Engineer: How does a small protein grip a surface where greasy side chains, which favor burial, sit beside charged ones, which favor water? That is the problem at this site on a response regulatory domain-containing protein from Hyphomicrobiales.

The target is: MIARRVLILEDSLIIAMEAEEILHEIGVDTVEIASNLEQAIAAINADRYDFALLDVNLGEAMSFGFARLLMERGIPFGFVSGYSNTQDFPPDMQDVPLLVKPFDEMAMQHFLGKLFDDK

The starting minibinder, of 77 residues, is: SLSIEEQIRRYVERDPATDRHINRLARKLFAFFRRVYGMTKEEAAKELAEFWEDIVKYIIDLHVKEKLEAYRRRVAQ

Co-folded model of the target and the binder:
């Protein structure tokens, strides 16, 4: 893991802060928290990110549209969800790595291994 | 009789490690409210109090999940 700047798109500050703490413990340099799609879009237009964590359900919106924008820009990402089942995700996103809430450092390490696994 | 999950939850709720984790998160949130949102100490304390039940629930659920997974690994042997 050589990630230096990470974006977290998550409307729960509690979950975002736990993820940030864990990422810093793993060695991530900078973590940016966006609580909604507008903030997330502004963030990727302002800086480069090595990967992103996307909560699937942001309340009144889903993050799948933003995920497509990340795909277009070549930014690696994975989903955060309260459920382990991805059958309701768009077909092209069902294999995107998933971090299930609640999570700890071990779960995050495993998730990051999948995200950057070359095969 | 209590399920394994319920027994673990009762243990986690009384475990000092759970309290230490809750307080660590609370201190980080307090600092975030002060530094990032620019709240006064009084405002940050009020905001933290409104988050308190959510903090406790998240941390308890996390520790329960961890212990349930460890229990299932032992039983699967």
């Amino acid at each position: 893991m050589i990630a230096r700047r990470v974006l977290i798109l998550e409307d729960s500050l509690i979950i975002a802060m736990e993820a940030e703490e864990i990422l810093h413990e793993i060695g991530v340099d900078t973590v940016e928290i966006a609580s909604n799609l507008e903030q997330a879009i502004a963030a990727i237009n302002a800086d480069r990110y090595d990967f992103a964590l996307l909560d699937v359900n942001l309340g009144e919106a889903m993050s799948f549209g933003f995920a497509r924008l990340l795909m277009e820009r070549g930014i690696p990402f994975g989903f955060v969800s309260g459920y382990s089942n991805t059958q309701d995700f768009p077909p092209d996103m069902q294999d995107v790595p998933l971090l299930v809430k609640p999570f700890d450092e071990m779960a995050m390490q495993h998730f990051l291994g999948k995200l950057f696994d070359d095969k | 009789s209590l399920s394994i999950e319920e027994q673990i939850r009762r243990y986690v709720e009384r475990d000092p490690a759970t309290d230490r984790h809750i307080n660590r998160l609370a201190r980080k949130l307090f600092a975030f409210f002060r530094r990032v949102y620019g709240m006064t100490k009084e405002e940050a304390a009020k905001e933290l109090a409104e988050f308190w039940e959510d903090i406790v629930k998240y941390i308890i659920d996390l520790h329960v999940k961890e212990k349930l997974e460890a229990y299932r690994r032992r039983v699967a042997q």

Analyst: Every structure and binding effect here is inferred by computation, not measured. Each mutant is compared with the baseline, the best design so far.

Engineer: What does D54V do in the binder's third helix?

Analyst: It is predicted to be harmful. An acid becomes a branched hydrophobe, but neither the start nor the mutant docks reliably, so contacts offer no explanation.

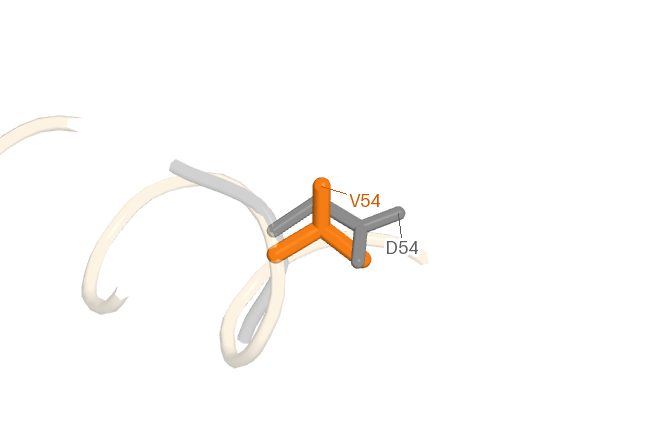
D54V with the old binder laid onto the new pose, old side chain gray and new orange; target residues, blue in close-ups, are too distant to appear. These views use one predicted model apiece and draw its polar contacts as dashes; only those that persist from model to model count as bonds in the text.

Engineer: And F33L, in the second helix?

Analyst: Trading the ring for a smaller hydrophobe is predicted to be harmful. With the binder's placement still uncertain, the cause is unclear.

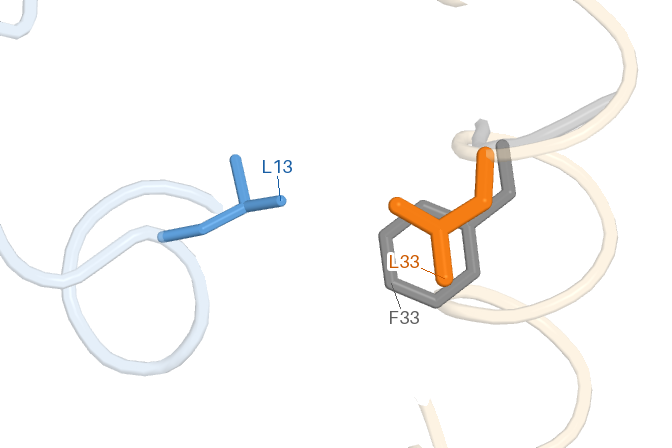
F33L with target Leu13.

Engineer: What about Y58E, in the third helix?

Analyst: This is also predicted to be harmful. A carboxylate replaces an aromatic side chain, but there is no dependable complex to interpret.

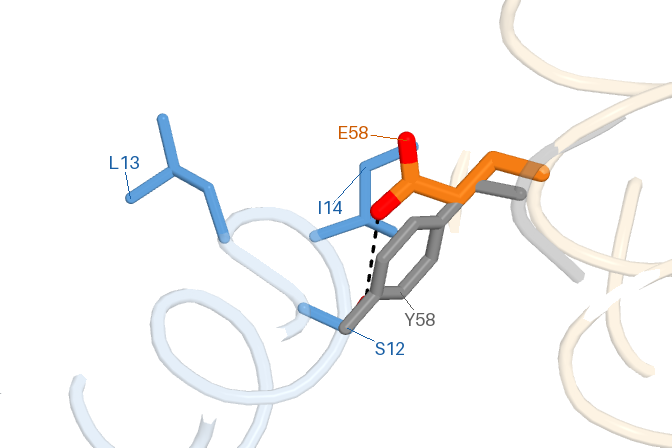
Y58E with target Ser12, Leu13 and Ile14, the old binder laid onto the new pose.

Engineer: And Y58V?

Analyst: Valine is likewise predicted to be harmful, again without settled docking. Both replacements remove the ring, which may therefore matter.

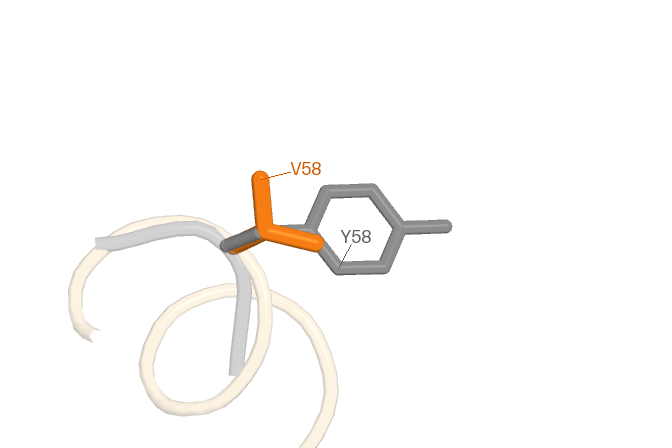
Y58V, the old binder laid onto the new pose, with no target residue near enough to draw.

Engineer: How does K28R fare in the second helix?

Analyst: It is predicted to be very helpful and becomes the baseline. The binder now docks convincingly. Its Arg28 forms salt bridges with target Glu18, Glu20 and Glu21, lies against Met17 and Glu21, and hydrogen-bonds to the Met17 backbone. Lysine is also positive, so the gain probably comes from arginine's broad guanidinium group, which can engage several acceptors at once.

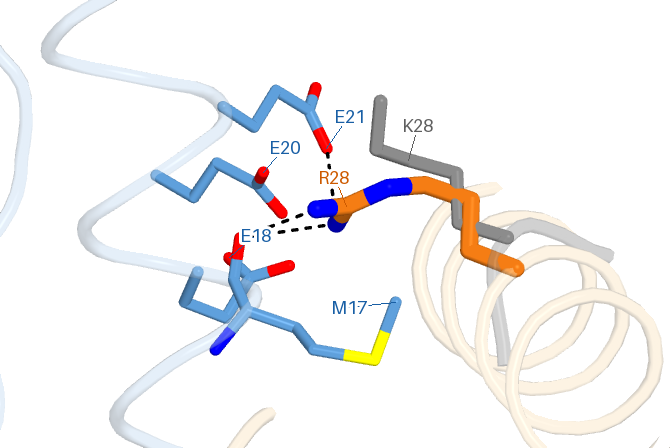
K28R with target Met17, Glu18, Glu20 and Glu21.

Engineer: What happens next door with L29F?

Analyst: The mutant is predicted to be very harmful. Leu29 rests against target Leu13 and Met17, whereas phenylalanine leaves the docking uncertain. A rigid ring may not fit there.

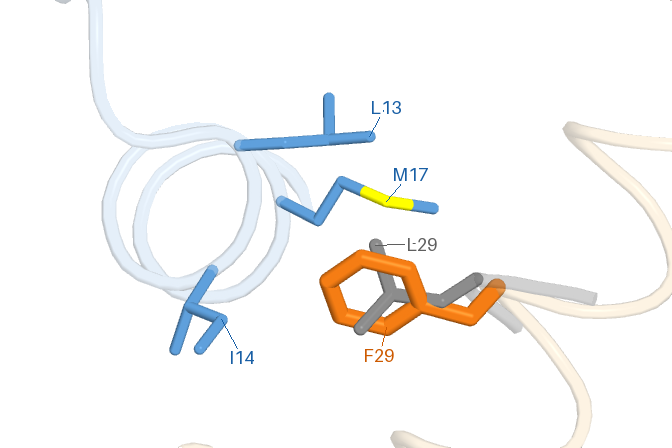
L29F with target Leu13, Ile14 and Met17.

Engineer: And L29R?

Analyst: That too is predicted to be very harmful, and the complex again loses definition. Burying a charge against target Leu13 and Met17 is probably costly.

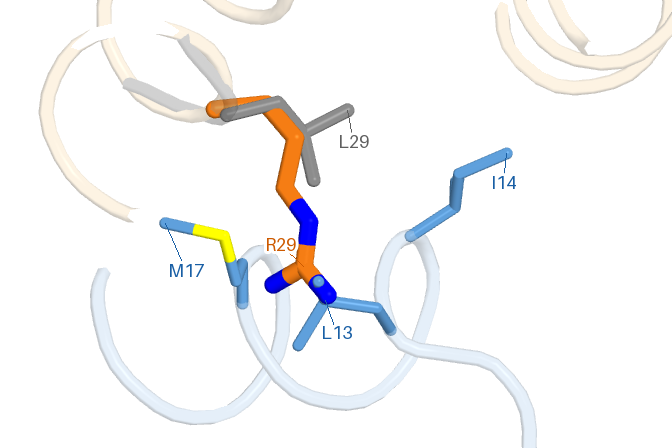
L29R laid onto the earlier design's pose, with target Leu13, Ile14 and Met17.

Engineer: What does I59T do in the third helix?

Analyst: It is predicted to be strongly harmful. Ile59 only grazes target Glu18, which hardly explains the loss of reliable docking. Its hydrophobic bulk may support the binder's own helices.

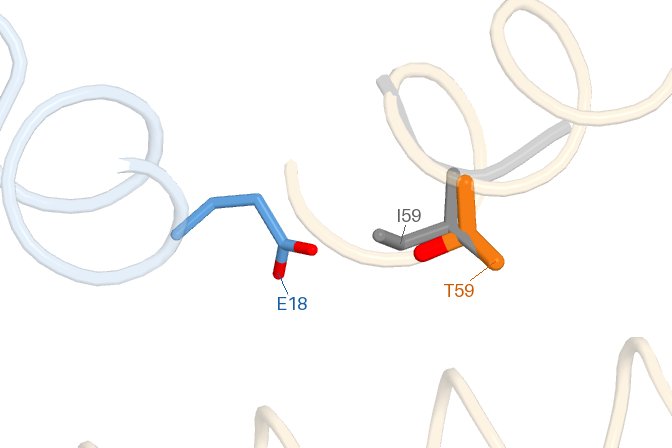
I59T with target Glu18.

Engineer: How about F32Y, in the second helix?

Analyst: Tyrosine is predicted to be helpful and is carried forward. Both rings lie against target Leu13 and Met17. The added hydroxyl has no evident bonding partner on the target, so the contacts leave the gain unexplained.

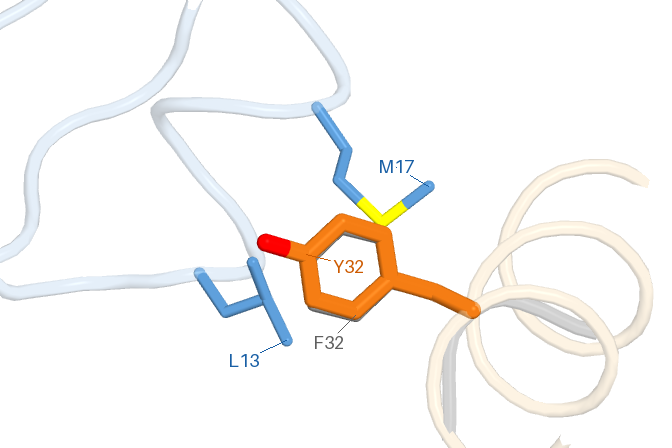
F32Y with target Leu13 and Met17.

Engineer: Back at position 59, what of I59N?

Analyst: Asparagine is predicted to be very harmful. A light touch on target Glu18 gives way to an unsettled complex. As with threonine, this suggests that the position needs a nonpolar side chain.

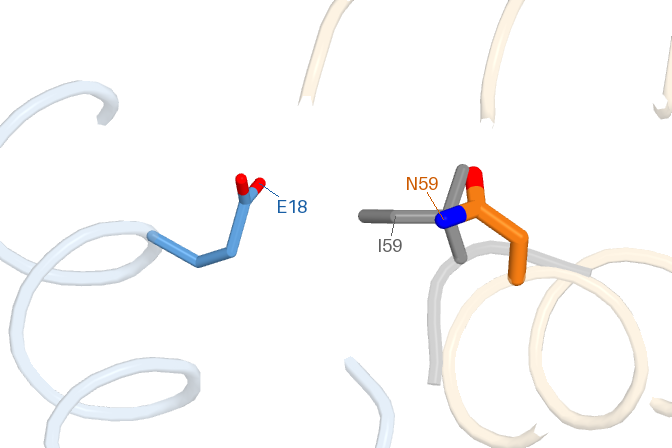
I59N with target Glu18.

Engineer: And E66T, further along the third helix?

Analyst: This replacement is predicted to be helpful and joins the baseline. Glu66 puts a negative charge near target Asp104, while Thr66 hydrogen-bonds to that residue. The likely benefit is that an attraction replaces a repulsion.

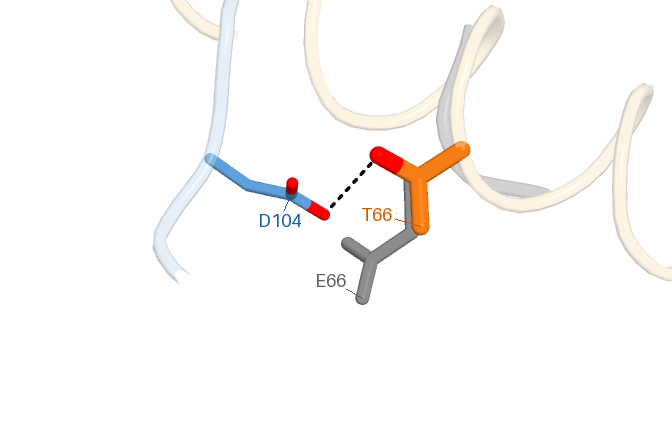
E66T with target Asp104.

Engineer: What about D61N, on the same helix?

Analyst: It is predicted to be harmless but no real improvement, so Asp61 stays. Acid and amide alike just brush target Pro102, and the charge seems to matter little here.

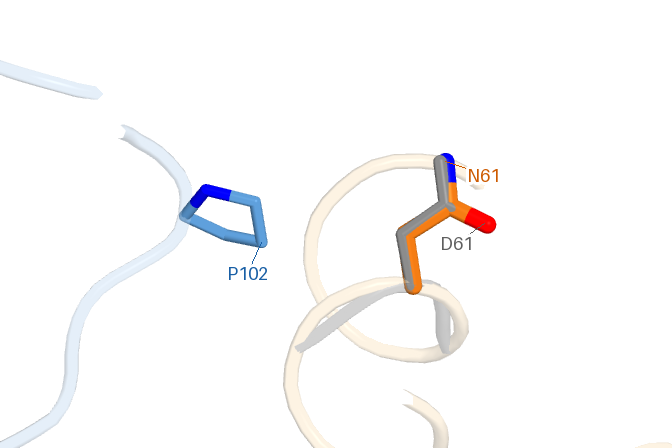
D61N with target Pro102.

Engineer: How does L29M compare?

Analyst: Methionine is predicted to be helpful and is kept. It retains leucine's contacts with target Leu13 and Met17 and adds Ile14. A flexible, uncharged chain can probably follow this surface in a way that phenylalanine and arginine cannot.

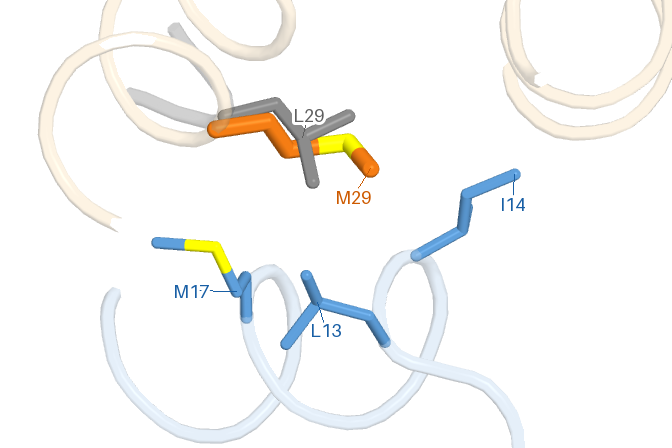
L29M with target Leu13, Ile14 and Met17.

Engineer: Suppose F33M, T40S, K41E and F51L come together?

Analyst: The set is predicted to be helpful, and all four enter the baseline. Met33 lies against target Leu13, as Phe33 does. Position 40, in a loop, and position 41, in the third helix, have no lasting target contact before or after. Further along that helix, Leu51 only skims target Ile14, where Phe51 makes fuller contact. Meanwhile binder Tyr32 gains contact with target Ile33. No single replacement can take the credit.

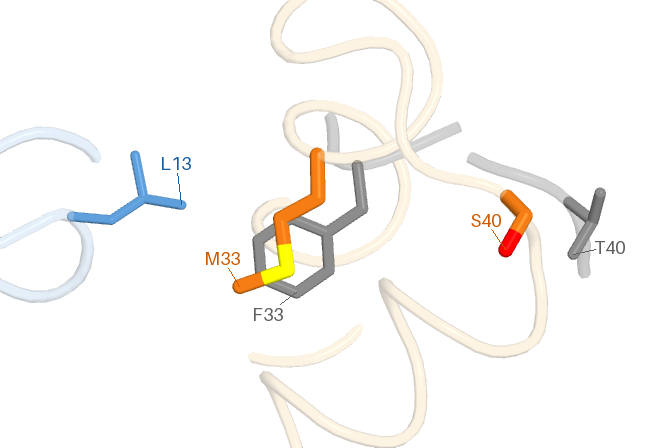
F33M and T40S with target Leu13.

Engineer: And Y32A, Y37F, Y58N and L62V together?

Analyst: That combination is predicted to be very harmful, with no trustworthy docking left. In the baseline, Tyr32 covers target Leu13, Met17 and Ile33, while Tyr37, also in the second helix, just reaches Leu13. Binder Tyr58 spans target Ile14, Ile15, Glu18 and Pro102, and binder Leu62 meets Pro102, Phe103 and Asp104. Shrinking three well-placed side chains probably strips away packing, though the blame cannot be divided.

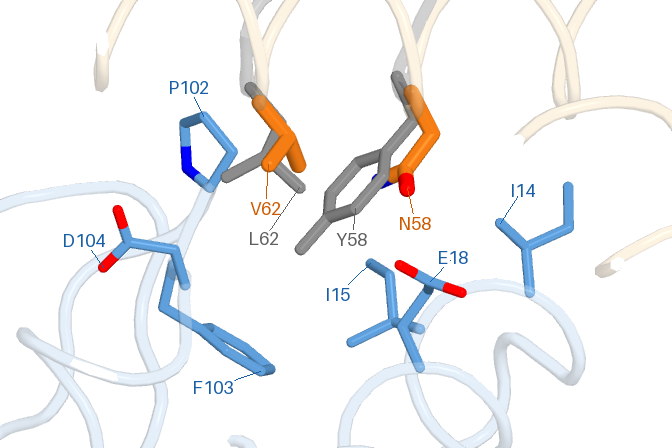
Y58N and L62V with target Ile14, Ile15, Glu18, Pro102, Phe103 and Asp104.

Engineer: What does Y32L do alone?

Analyst: Leucine is predicted to be very harmful. It still meets target Leu13 and Met17 but misses Ile33, and binder Met33 loses its contact with Leu13. Hydrophobicity alone seems insufficient without the ring's reach and shape.

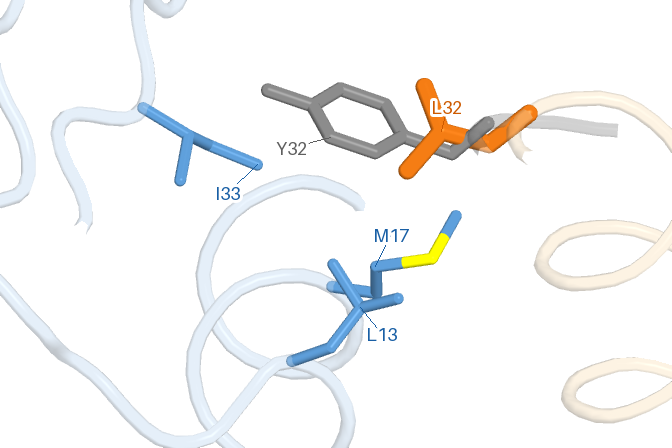
Y32L with target Leu13, Met17 and Ile33.

Engineer: And R28L?

Analyst: It is predicted to be harmful, so Arg28 remains. Leucine rests against target Glu21 but gives up the salt bridges to Glu20 and Glu21, along with the packing and backbone hydrogen bond at Met17. Losing that network is the likely cost.

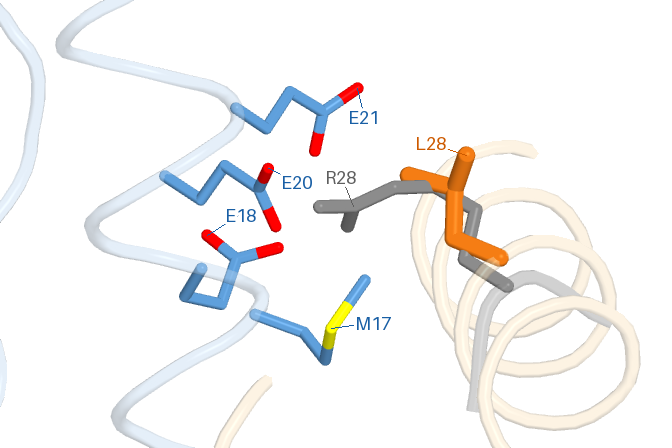
R28L with target Met17, Glu18, Glu20 and Glu21.

Engineer: Which design ranks highest overall?

Analyst: The one carrying K28R, L29M, F32Y, F33M, T40S, K41E, F51L and E66T. It is predicted to be far better than the start, with a confidently modelled interface.

Its sequence is: SLSIEEQIRRYVERDPATDRHINRLARRMFAYMRRVYGMSEEEAAKELAELWEDIVKYIIDLHVKTKLEAYRRRVAQ

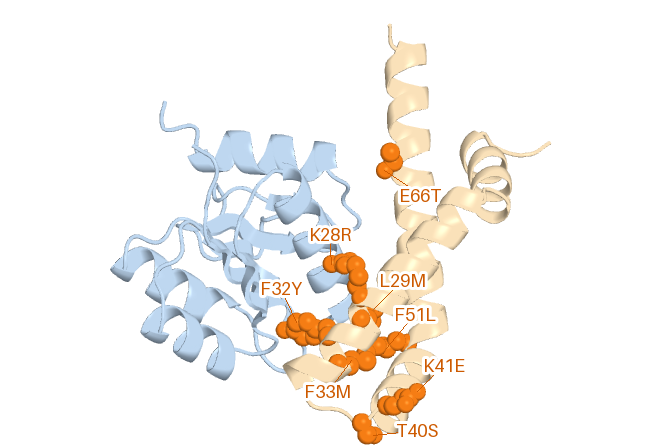
The whole final complex, target pale blue and binder pale orange, with side chains that differ from the start as orange spheres.

Engineer: So what does this target want from a binder?

Analyst: The predictions favor two helices that match its acidic and greasy patches separately. On the binder's second helix, arginine at 28 engages target Glu20, Glu21 and the Met17 backbone. Nearby, binder Arg24 pairs with Glu21, while binder His21 hydrogen-bonds to Glu18 and Leu25 rests against it. Flexible methionine at 29 and aromatic tyrosine at 32 cover the patch around target Leu13 and Met17, with binder Met33 alongside.

On the third helix, the models favor substantial nonpolar or aromatic side chains: Ile55 against target Ile14, Ile59 beside Glu18, Tyr58 bridging the target's helix and Pro102, and Leu62 on the loop from Pro102 to Asp104. Hydrogen bonds complete the interface, from binder Lys65 to the backbone of target Val100 and Pro102, and from neutral Thr66 to target Asp104.

The predictions argue against a ring or a positive charge at binder position 29, small polar residues at 59, leucine at 28 or 32, loss of the ring at 58, and an acid facing target Asp104.